Client: A phenylalanine on a target helix meets a cluster of aromatic and aliphatic side chains from my nanobody. The target is a nucleotidyltransferase domain-containing protein from a Phycisphaerales bacterium.

Target sequence: MHPLIAEKLGQIQALCRRHAVARLWLIGSGAEGSSFDPSRSDVDFVVEFLPEAMSMPRHPYFDLLAEFERLLGRKVDLISESAIENRYFRRAVESTKVAVYAAA

Starting nanobody: QVQLVESGGGLVQAGGSLRLSCVVSGSVFNINYMGWYRQAPGKQRELVAAIFVDGEPFYVDSVKGRFTISKDNAKKTVYLQMNSLKPEDTADYFCNLRGLRRGRSEVWGQGTQVTVSS

Structure prediction before any mutation:
Amino acid sequence: MHPLIAEKLGQIQALCRRHAVARLWLIGSGAEGSSFDPSRSDVDFVVEFLPEAMSMPRHPYFDLLAEFERLLGRKVDLISESAIENRYFRRAVESTKVAVYAAA
Amino acid sequence: QVQLVESGGGLVQAGGSLRLSCVVSGSVFNINYMGWYRQAPGKQRELVAAIFVDGEPFYVDSVKGRFTISKDNAKKTVYLQMNSLKPEDTADYFCNLRGLRRGRSEVWGQGTQVTVSS
């Protein structure tokens, strides 16, 4: 995990709690760390929401995305875990995947 | 090559209803979500509603309770049912397909005009 992301981990976890996140993983260069370029790299997350997200006044996906981008000062890809259907893309995700948050 | 074709726009009286359709052609996989955006004259394009792969919808506050997004996977079609239309809903409506990563596999339709008269 790149230090720029690691230093904000507590705030990332707090956002996950507020937005009904079940699990969050960091993937790609941010998770690997050494290939992350602080001047240009995006941050990539895989997200799974709790069933309670379906009961919220609105689905938390876009609010969470906006708050992550504001917190990290860069573009964020927020990938729904259920959308990972391609075997090769799933394998690439699993090779870098680092757990960031899990609901109690 | 993926293409999105919208239909169903038109002129309608305030309080009326329209159903927009977005037909997807070509080979499509690795979709994060599909959405409807709108752009009124002189305004920025804004998200209206989205539907995730698992069927979960998202709506902006101004349309929640009036608009319903849905999909028919067999027909490769996403719908926007618009009820209780207001003059402020007047805009060009665009279908969008969003791949897993921003800037990759994003596709836009050409748009369909919705005009709501008082």
């Amino acid at each position: 995990m790149h230090p720029l992301i690691a230093e904000k981990l507590g705030q990332i976890q707090a956002l996950c709690r507020r937005h009904a996140v079940a699990r969050l993983w960091l993937i790609g260069s941010g998770a690997e760390g050494s290939s992350f370029d602080p001047s240009r790299s995006d941050v990539d997350f895989v997200v799974e929401f709790l069933p309670e997200a379906m009961s919220m006044p609105r689905h938390p996906y876009f609010d969470l995305l906006a708050e992550f981008e504001r917190l990290l000062g860069r573009k964020v890809d927020l990938i729904s875990e259920s959308a990972i259907e391609n075997r090769y893309f799933r394998r690439a995700v699993e090779s870098t995947k680092v757990a960031v948050y899990a609901a109690a | 090559q993926v293409q999105l074709v919208e239909s169903g726009g038109g002129l309608v009286q305030a309080g009326g209803s329209l159903r927009l359709s977005c037909v997807v052609s070509g080979s499509v996989f690795n979709i994060n979500y599909m959405g409807w955006y709108r752009q009124a004259p002189g305004k920025q394009r804004e998200l209206v509603a989205a539907i995730f792969v698992d069927g979960e919808p998202f709506y902006v506050d101004s349309v929640k309770g009036r608009f319903t997004i849905s999909k028919d996977n067999a027909k490769k079609t996403v719908y926007l049912q618009m009820n209780s239309l207001k003059p402020e809903d007047t805009a060009d409506y665009f279908c969008n397909l969003r791949g897993l990563r921003r800037g990759r596999s994003e596709v836009w339709g050409q748009g369909t005009q919705v005009t709501v008269s008082s």

Consultant: That is the target's Phe62, beside its His59 and Tyr61. Numbering is sequential along each chain, with no antibody scheme. All structures here are predicted, and every effect on binding is a computed judgment of the modelled interface, not a measurement.

Client: What does p.Phe52Ile do in the nanobody's CDR2?

Consultant: The calculation strongly disfavors it. Phe52 rests against the target's His59, Tyr61 and Phe62, whereas isoleucine yields no reliable binding pose. A short, branched side chain probably cannot replace a flat ring among those aromatics.

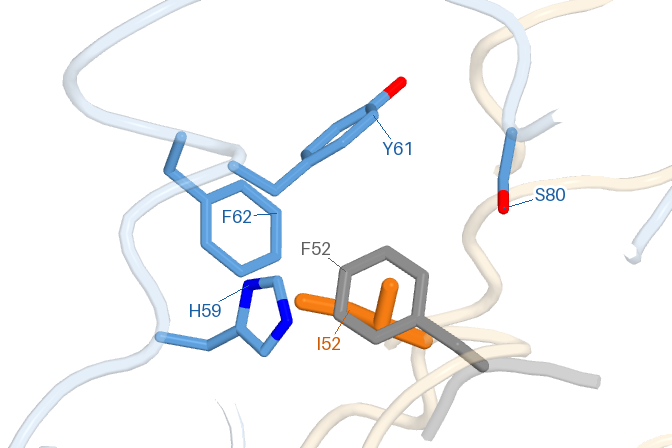
The p.Phe52Ile site with target His59, Tyr61, Phe62 and Ser80; close-ups show the old side chain gray, the new orange and target residues blue. In every panel, a dashed line is a polar contact in that particular model; some don't hold up in repeat predictions, and the text doesn't count them.

Client: And p.Tyr33Ile, in CDR1?

Consultant: This substitution is disfavored. Tyr33 lies against the target's Tyr61 and Phe62, and with isoleucine the nanobody cannot be placed with confidence. The ring's broad face may be what that pair needs.

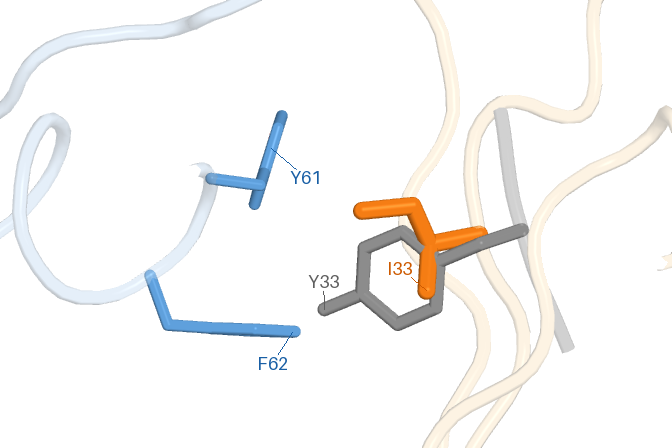
Substitution p.Tyr33Ile beside target Tyr61 and Phe62.

Client: How about p.Tyr59Phe, in CDR2?

Consultant: The calculation is indifferent. Either ring only grazes the target's Arg58, so the hydroxyl seems to contribute little. The starting design remains the current lead.

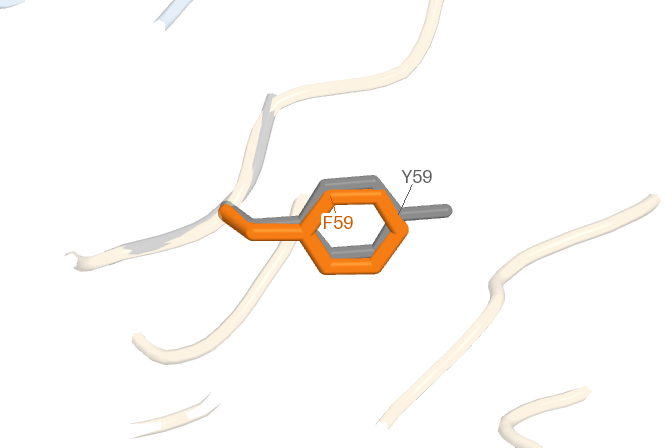
Substitution p.Tyr59Phe, with no target residue near enough to draw.

Client: What about p.Gly103Arg, in CDR3?

Consultant: It is favored, and this variant becomes the current lead. Glycine has no lasting target contact, and arginine merely brushes the target's Arg40. That does not explain the gain, though replacing a flexible glycine might steady the loop.

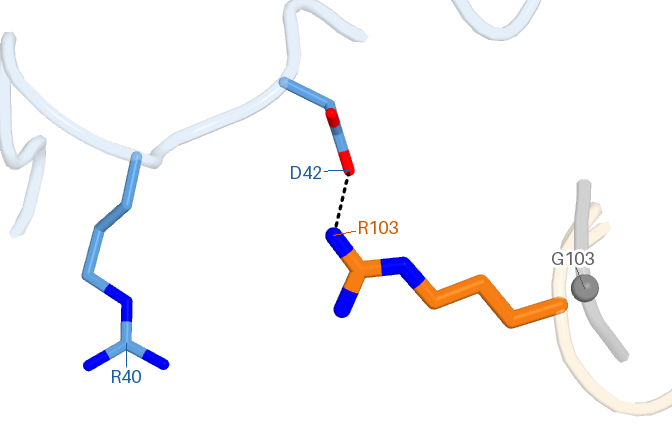
Substitution p.Gly103Arg near target Arg40 and Asp42.

Client: How does p.Phe58Tyr fare in CDR2?

Consultant: The calculation disfavors it. Both rings sit against the target's Arg58, His59 and Phe62, so the contacts reveal no cause. Perhaps the added hydroxyl gives up water without finding a partner.

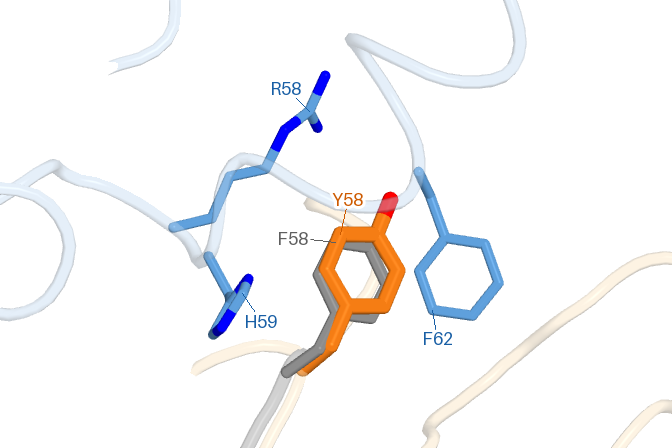
Substitution p.Phe58Tyr with target Arg58, His59 and Phe62.

Client: And p.Val53Ser, in the same loop?

Consultant: This one is favored and joins Arg103 in the current lead. Valine simply leans on the target's Ala83. Serine keeps that contact while hydrogen bonding to the target's Ser82 and Ala83 backbone, and the nanobody's Asn30 gains a bond to the backbone of target Asn86. A small hydroxyl appears to suit this helix's exposed polar groups.

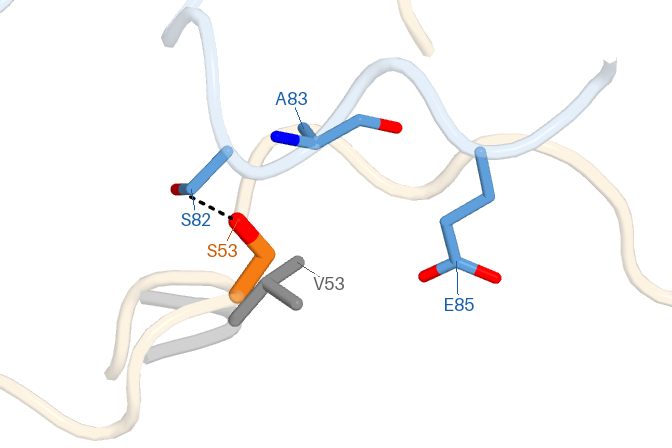
Substitution p.Val53Ser beside target Ser82, Ala83 and Glu85.

Client: What happens with p.Asn32Gln, in CDR1?

Consultant: It is disfavored. Asn32 hydrogen bonds to the target's Tyr61 and Ser80 side chains and its Leu78 and Ser80 backbone. Glutamine retains the Ser80 bonds, but only rests against Tyr61 and loses Leu78. The nanobody's Ser53 also loses its bonds to target Ser82 and Ala83. The extra methylene probably pushes the amide out of register.

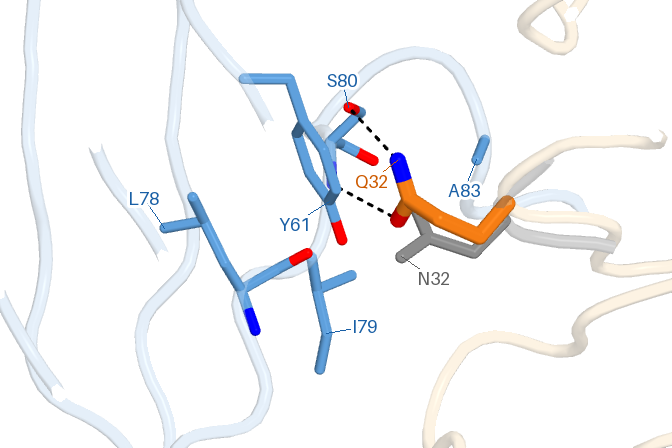
Substitution p.Asn32Gln among target Tyr61, Leu78, Ile79, Ser80 and Ala83.

Client: What of p.Arg98Ala, in CDR3?

Consultant: The calculation comes down heavily against it. In the current lead, Arg98 forms a salt bridge with Asp77 on a target strand, and alanine leaves no dependable pose. Losing both charge and reach is a likely cause.

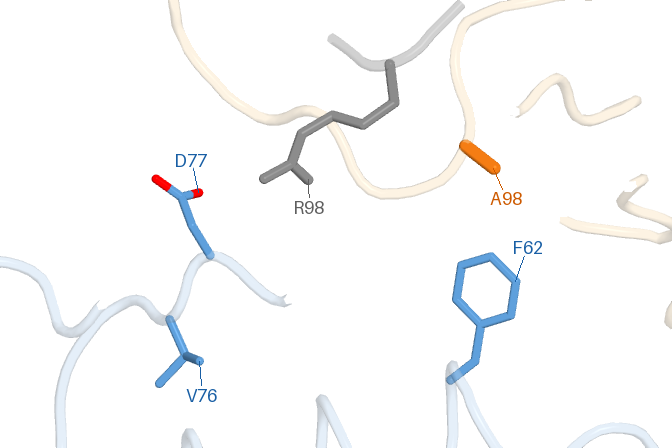
Variant p.Arg98Ala overlaid on the earlier design's pose, with target Phe62, Val76 and Asp77.

Client: And p.Arg102Met, further along CDR3?

Consultant: That variant is disfavored. In the current lead, Arg102 only skims the target's Asp42 and Asp77, and methionine skims just Asp77. Positive charge may help near these acidic residues even without a close salt bridge.

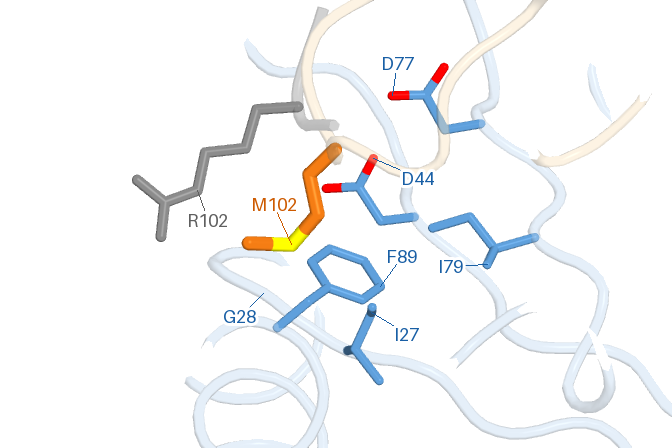
Substitution p.Arg102Met with target residues including Asp44, Asp77, Ile79 and Phe89.

Client: What is the call on p.Ala50Arg, in CDR2?

Consultant: It is strongly disfavored. Ala50 sits against the target's Phe62, and arginine gives no trustworthy complex. There is probably little room for a long, charged side chain against that nonpolar ring.

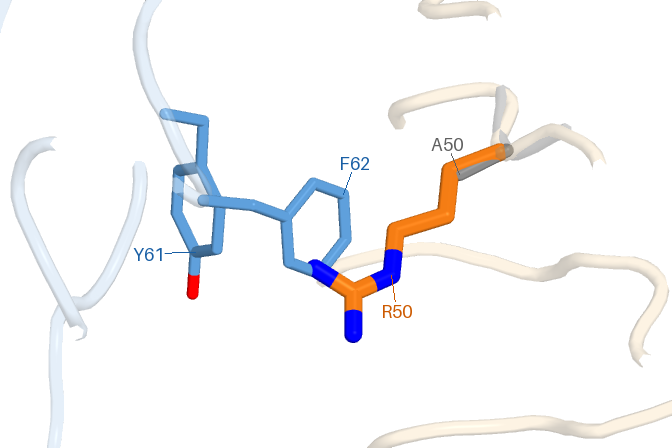
Variant p.Ala50Arg overlaid on the earlier design's pose, with target Tyr61 and Phe62.

Client: How does p.Tyr33Gly come out?

Consultant: The calculation disfavors it by a wide margin. Glycine removes the side chain that meets the target's Tyr61 and Phe62, and the pose becomes uncertain. It presumably leaves a gap, and may also loosen CDR1.

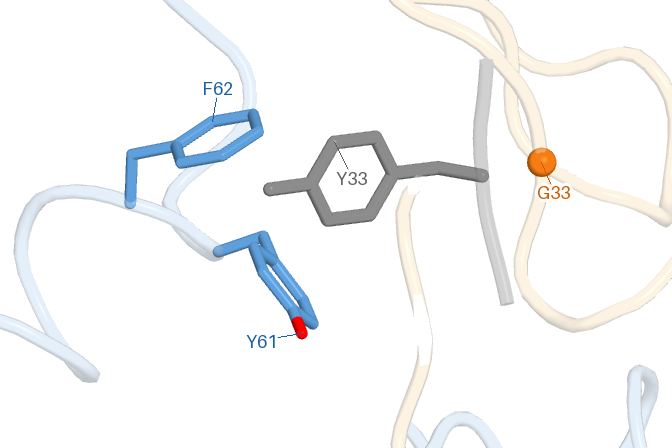
Variant p.Tyr33Gly overlaid on the earlier design's pose, with target Tyr61 and Phe62.

Client: What about p.Arg102Asn?

Consultant: It is disfavored. In place of arginine's glancing contacts with the target's Asp42 and Asp77, asparagine hydrogen bonds to Asp77 through its backbone. The nanobody's Arg103 gains a salt bridge with target Glu69 but also nears the like-charged Lys75. As with methionine, the lost charge may be the cost, and the new bonds do not offset it.

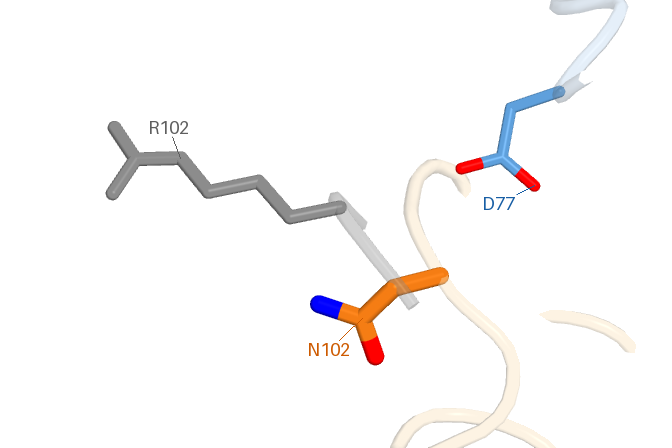
Substitution p.Arg102Asn beside target Asp77.

Client: And p.Arg98Asn?

Consultant: The calculation disfavors this, though less than alanine. The salt bridge to the target's Asp77 disappears, and asparagine holds no consistent target contact. Both results suggest that polarity alone cannot replace a long, positive side chain.

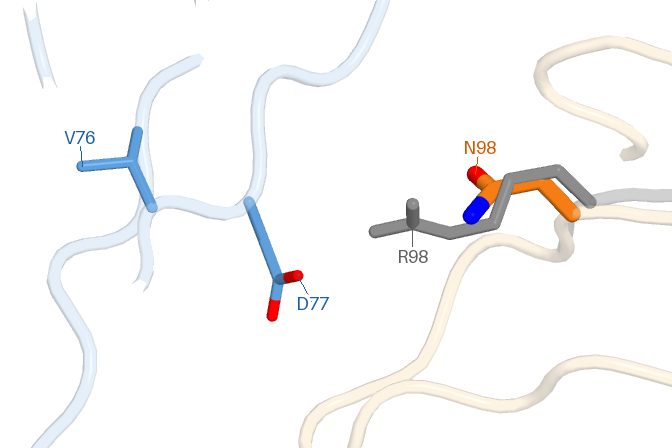
Substitution p.Arg98Asn near target Val76 and Asp77.

Client: How is p.Phe52Trp judged?

Consultant: It is sharply disfavored. Phenylalanine's packing against the target's His59, Tyr61 and Phe62 gives way to an unresolved pose. Taken with isoleucine, this suggests that shape matters, since neither a smaller aliphatic group nor a larger aromatic substitutes.

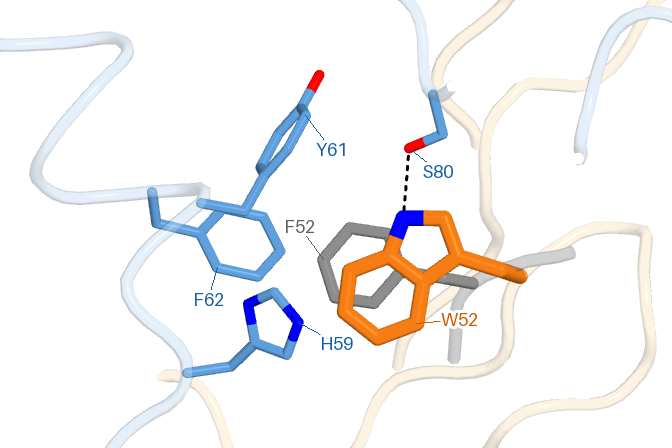
Substitution p.Phe52Trp with target His59, Tyr61, Phe62 and Ser80.

Client: What does p.Phe58Pro do?

Consultant: The calculation strongly disfavors it, and no convincing pose emerges. Proline removes the aromatic face that meets the target's Arg58, His59 and Phe62, and may distort the nanobody's backbone. Tyrosine, which keeps that face, costs less.

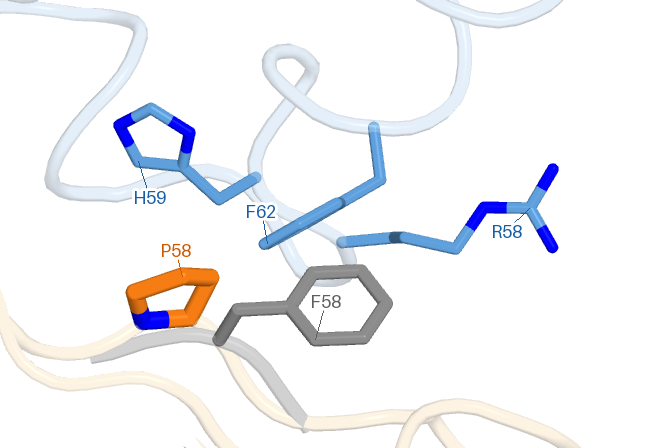
Substitution p.Phe58Pro with target Arg58, His59 and Phe62.

Client: And p.Glu56Gly, in CDR2?

Consultant: This is favored, so the current lead now carries Gly56, Ser53 and Arg103. Glutamate rests on the target's Met54, while glycine hardly touches Met54 or His59. The nanobody's Asp54 now meets Met54 and hydrogen bonds to His59, and its Pro57 forms a backbone-to-backbone bond with His59. In exchange, its Ser53 and Lys64 lose bonds to the backbone of target Ala83 and Pro57, respectively. Glycine's small size or flexibility probably lets CDR2 settle against this target loop.

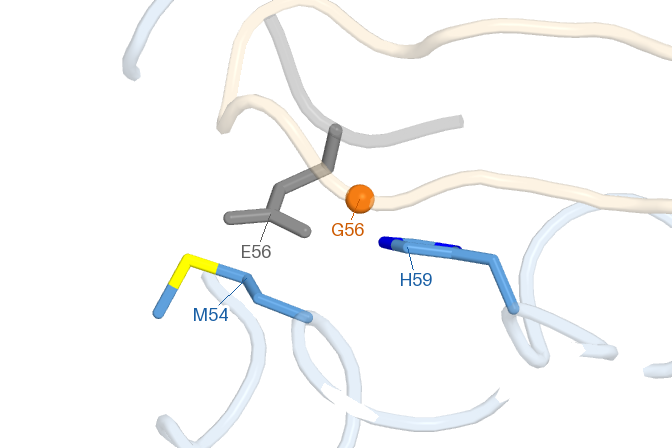
Substitution p.Glu56Gly near target Met54 and His59.

Client: What about p.Pro57Thr, next door?

Consultant: It is disfavored. Threonine keeps the backbone bond to the target's His59, but the nanobody's Tyr59 and Lys64 no longer pack against the target's own Pro57. The nanobody's rigid proline may hold that stretch in position.

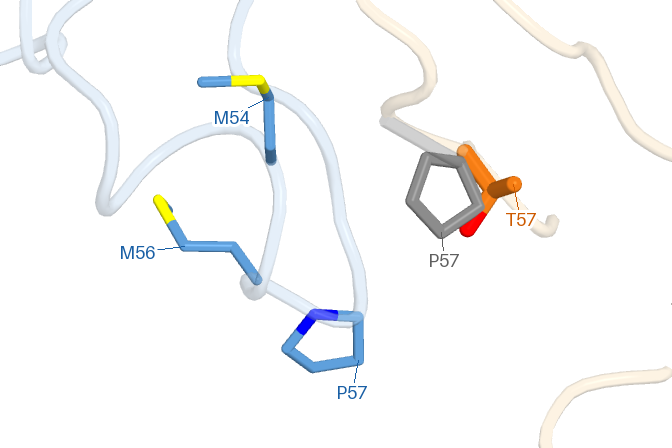
Substitution p.Pro57Thr near target Met54, Met56 and Pro57.

Client: How does p.Gly56Asp fare?

Consultant: The calculation disfavors it. Aspartate rests on the target's Met54, as glutamate does, and the Ser53 and Lys64 bonds return. However, the nanobody's Asp54 loses target Met54 and His59, its Pro57 loses the His59 bond, and its Arg102 approaches the like-charged target Lys75. Both acidic residues seem to keep CDR2 from closing on His59.

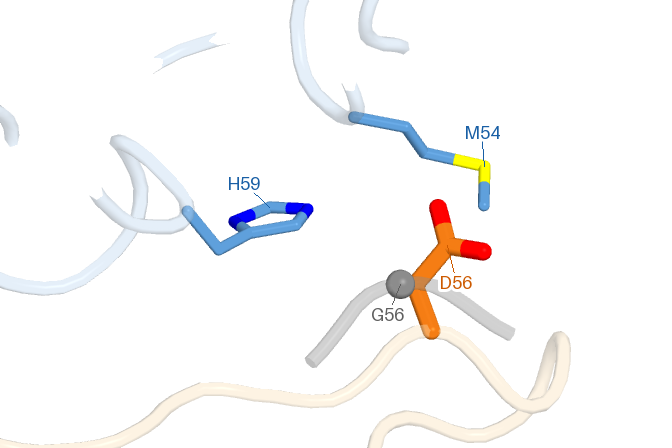
Substitution p.Gly56Asp near target Met54 and His59.

Client: And p.Tyr33Leu?

Consultant: It is heavily disfavored. Leucine still packs against the target's Tyr61 and Phe62, so the contacts alone do not account for the drop. Together with isoleucine and glycine, it suggests a need for tyrosine's ring, its hydroxyl or both.

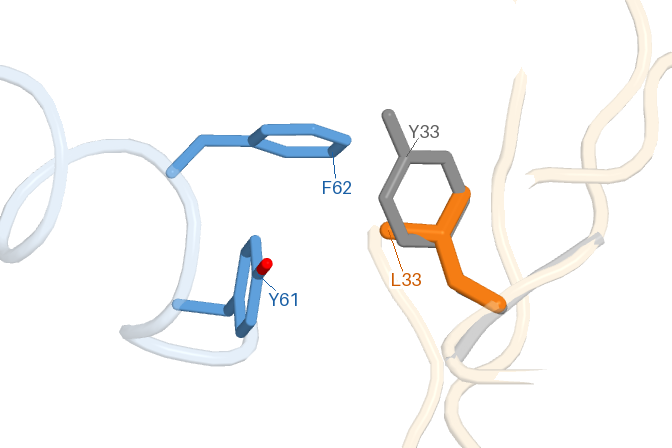
Substitution p.Tyr33Leu beside target Tyr61 and Phe62.

Client: Which design is best overall?

Consultant: The one carrying p.Val53Ser/p.Glu56Gly/p.Gly103Arg. The calculation favors it greatly over the start, and its interface is predicted with confidence.

Final nanobody: QVQLVESGGGLVQAGGSLRLSCVVSGSVFNINYMGWYRQAPGKQRELVAAIFSDGGPFYVDSVKGRFTISKDNAKKTVYLQMNSLKPEDTADYFCNLRGLRRRRSEVWGQGTQVTVSS

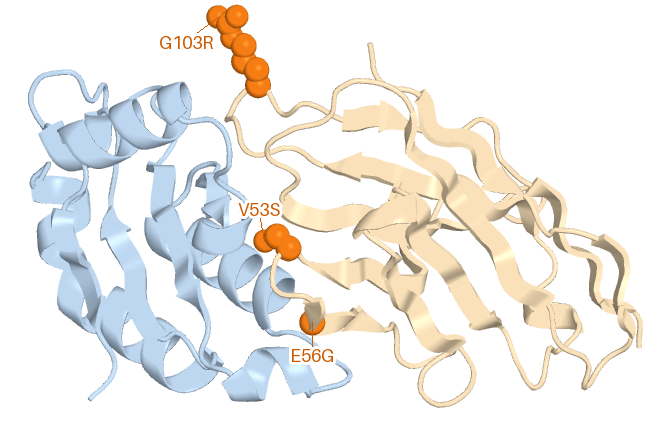
The final complex, with the target pale blue, the nanobody pale orange and side chains that differ from the start as orange spheres.

Client: So what does this target want from a binder?

Consultant: The predictions favor closely fitted rings around the target's His59, Tyr61 and Phe62, supplied by the nanobody's Tyr33, Phe52 and Phe58, with a small Ala50 alongside. Nanobody Leu47 also meets target Phe62, and Leu100 covers target Ile79, Ala83, Ile84 and Phe89, though neither leucine is tested.

Around that core, they favor short polar side chains: nanobody Asn32 for target Tyr61, Leu78 and Ser80, and nanobody Ser53 for target Ser82. In CDR2, Gly56 and Pro57 appear to shape the approach to the target's His59 loop. In CDR3, arginine is preferred at 98, 102 and 103, although none shows a firm target contact in the final model.

On these predictions, avoid replacing the core rings with aliphatic residues or glycine, or enlarging those at nanobody positions 52 and 58. Also avoid a long, charged side chain at 50, a longer amide at 32, an acid at 56 and loss of positive charge at 98 or 102.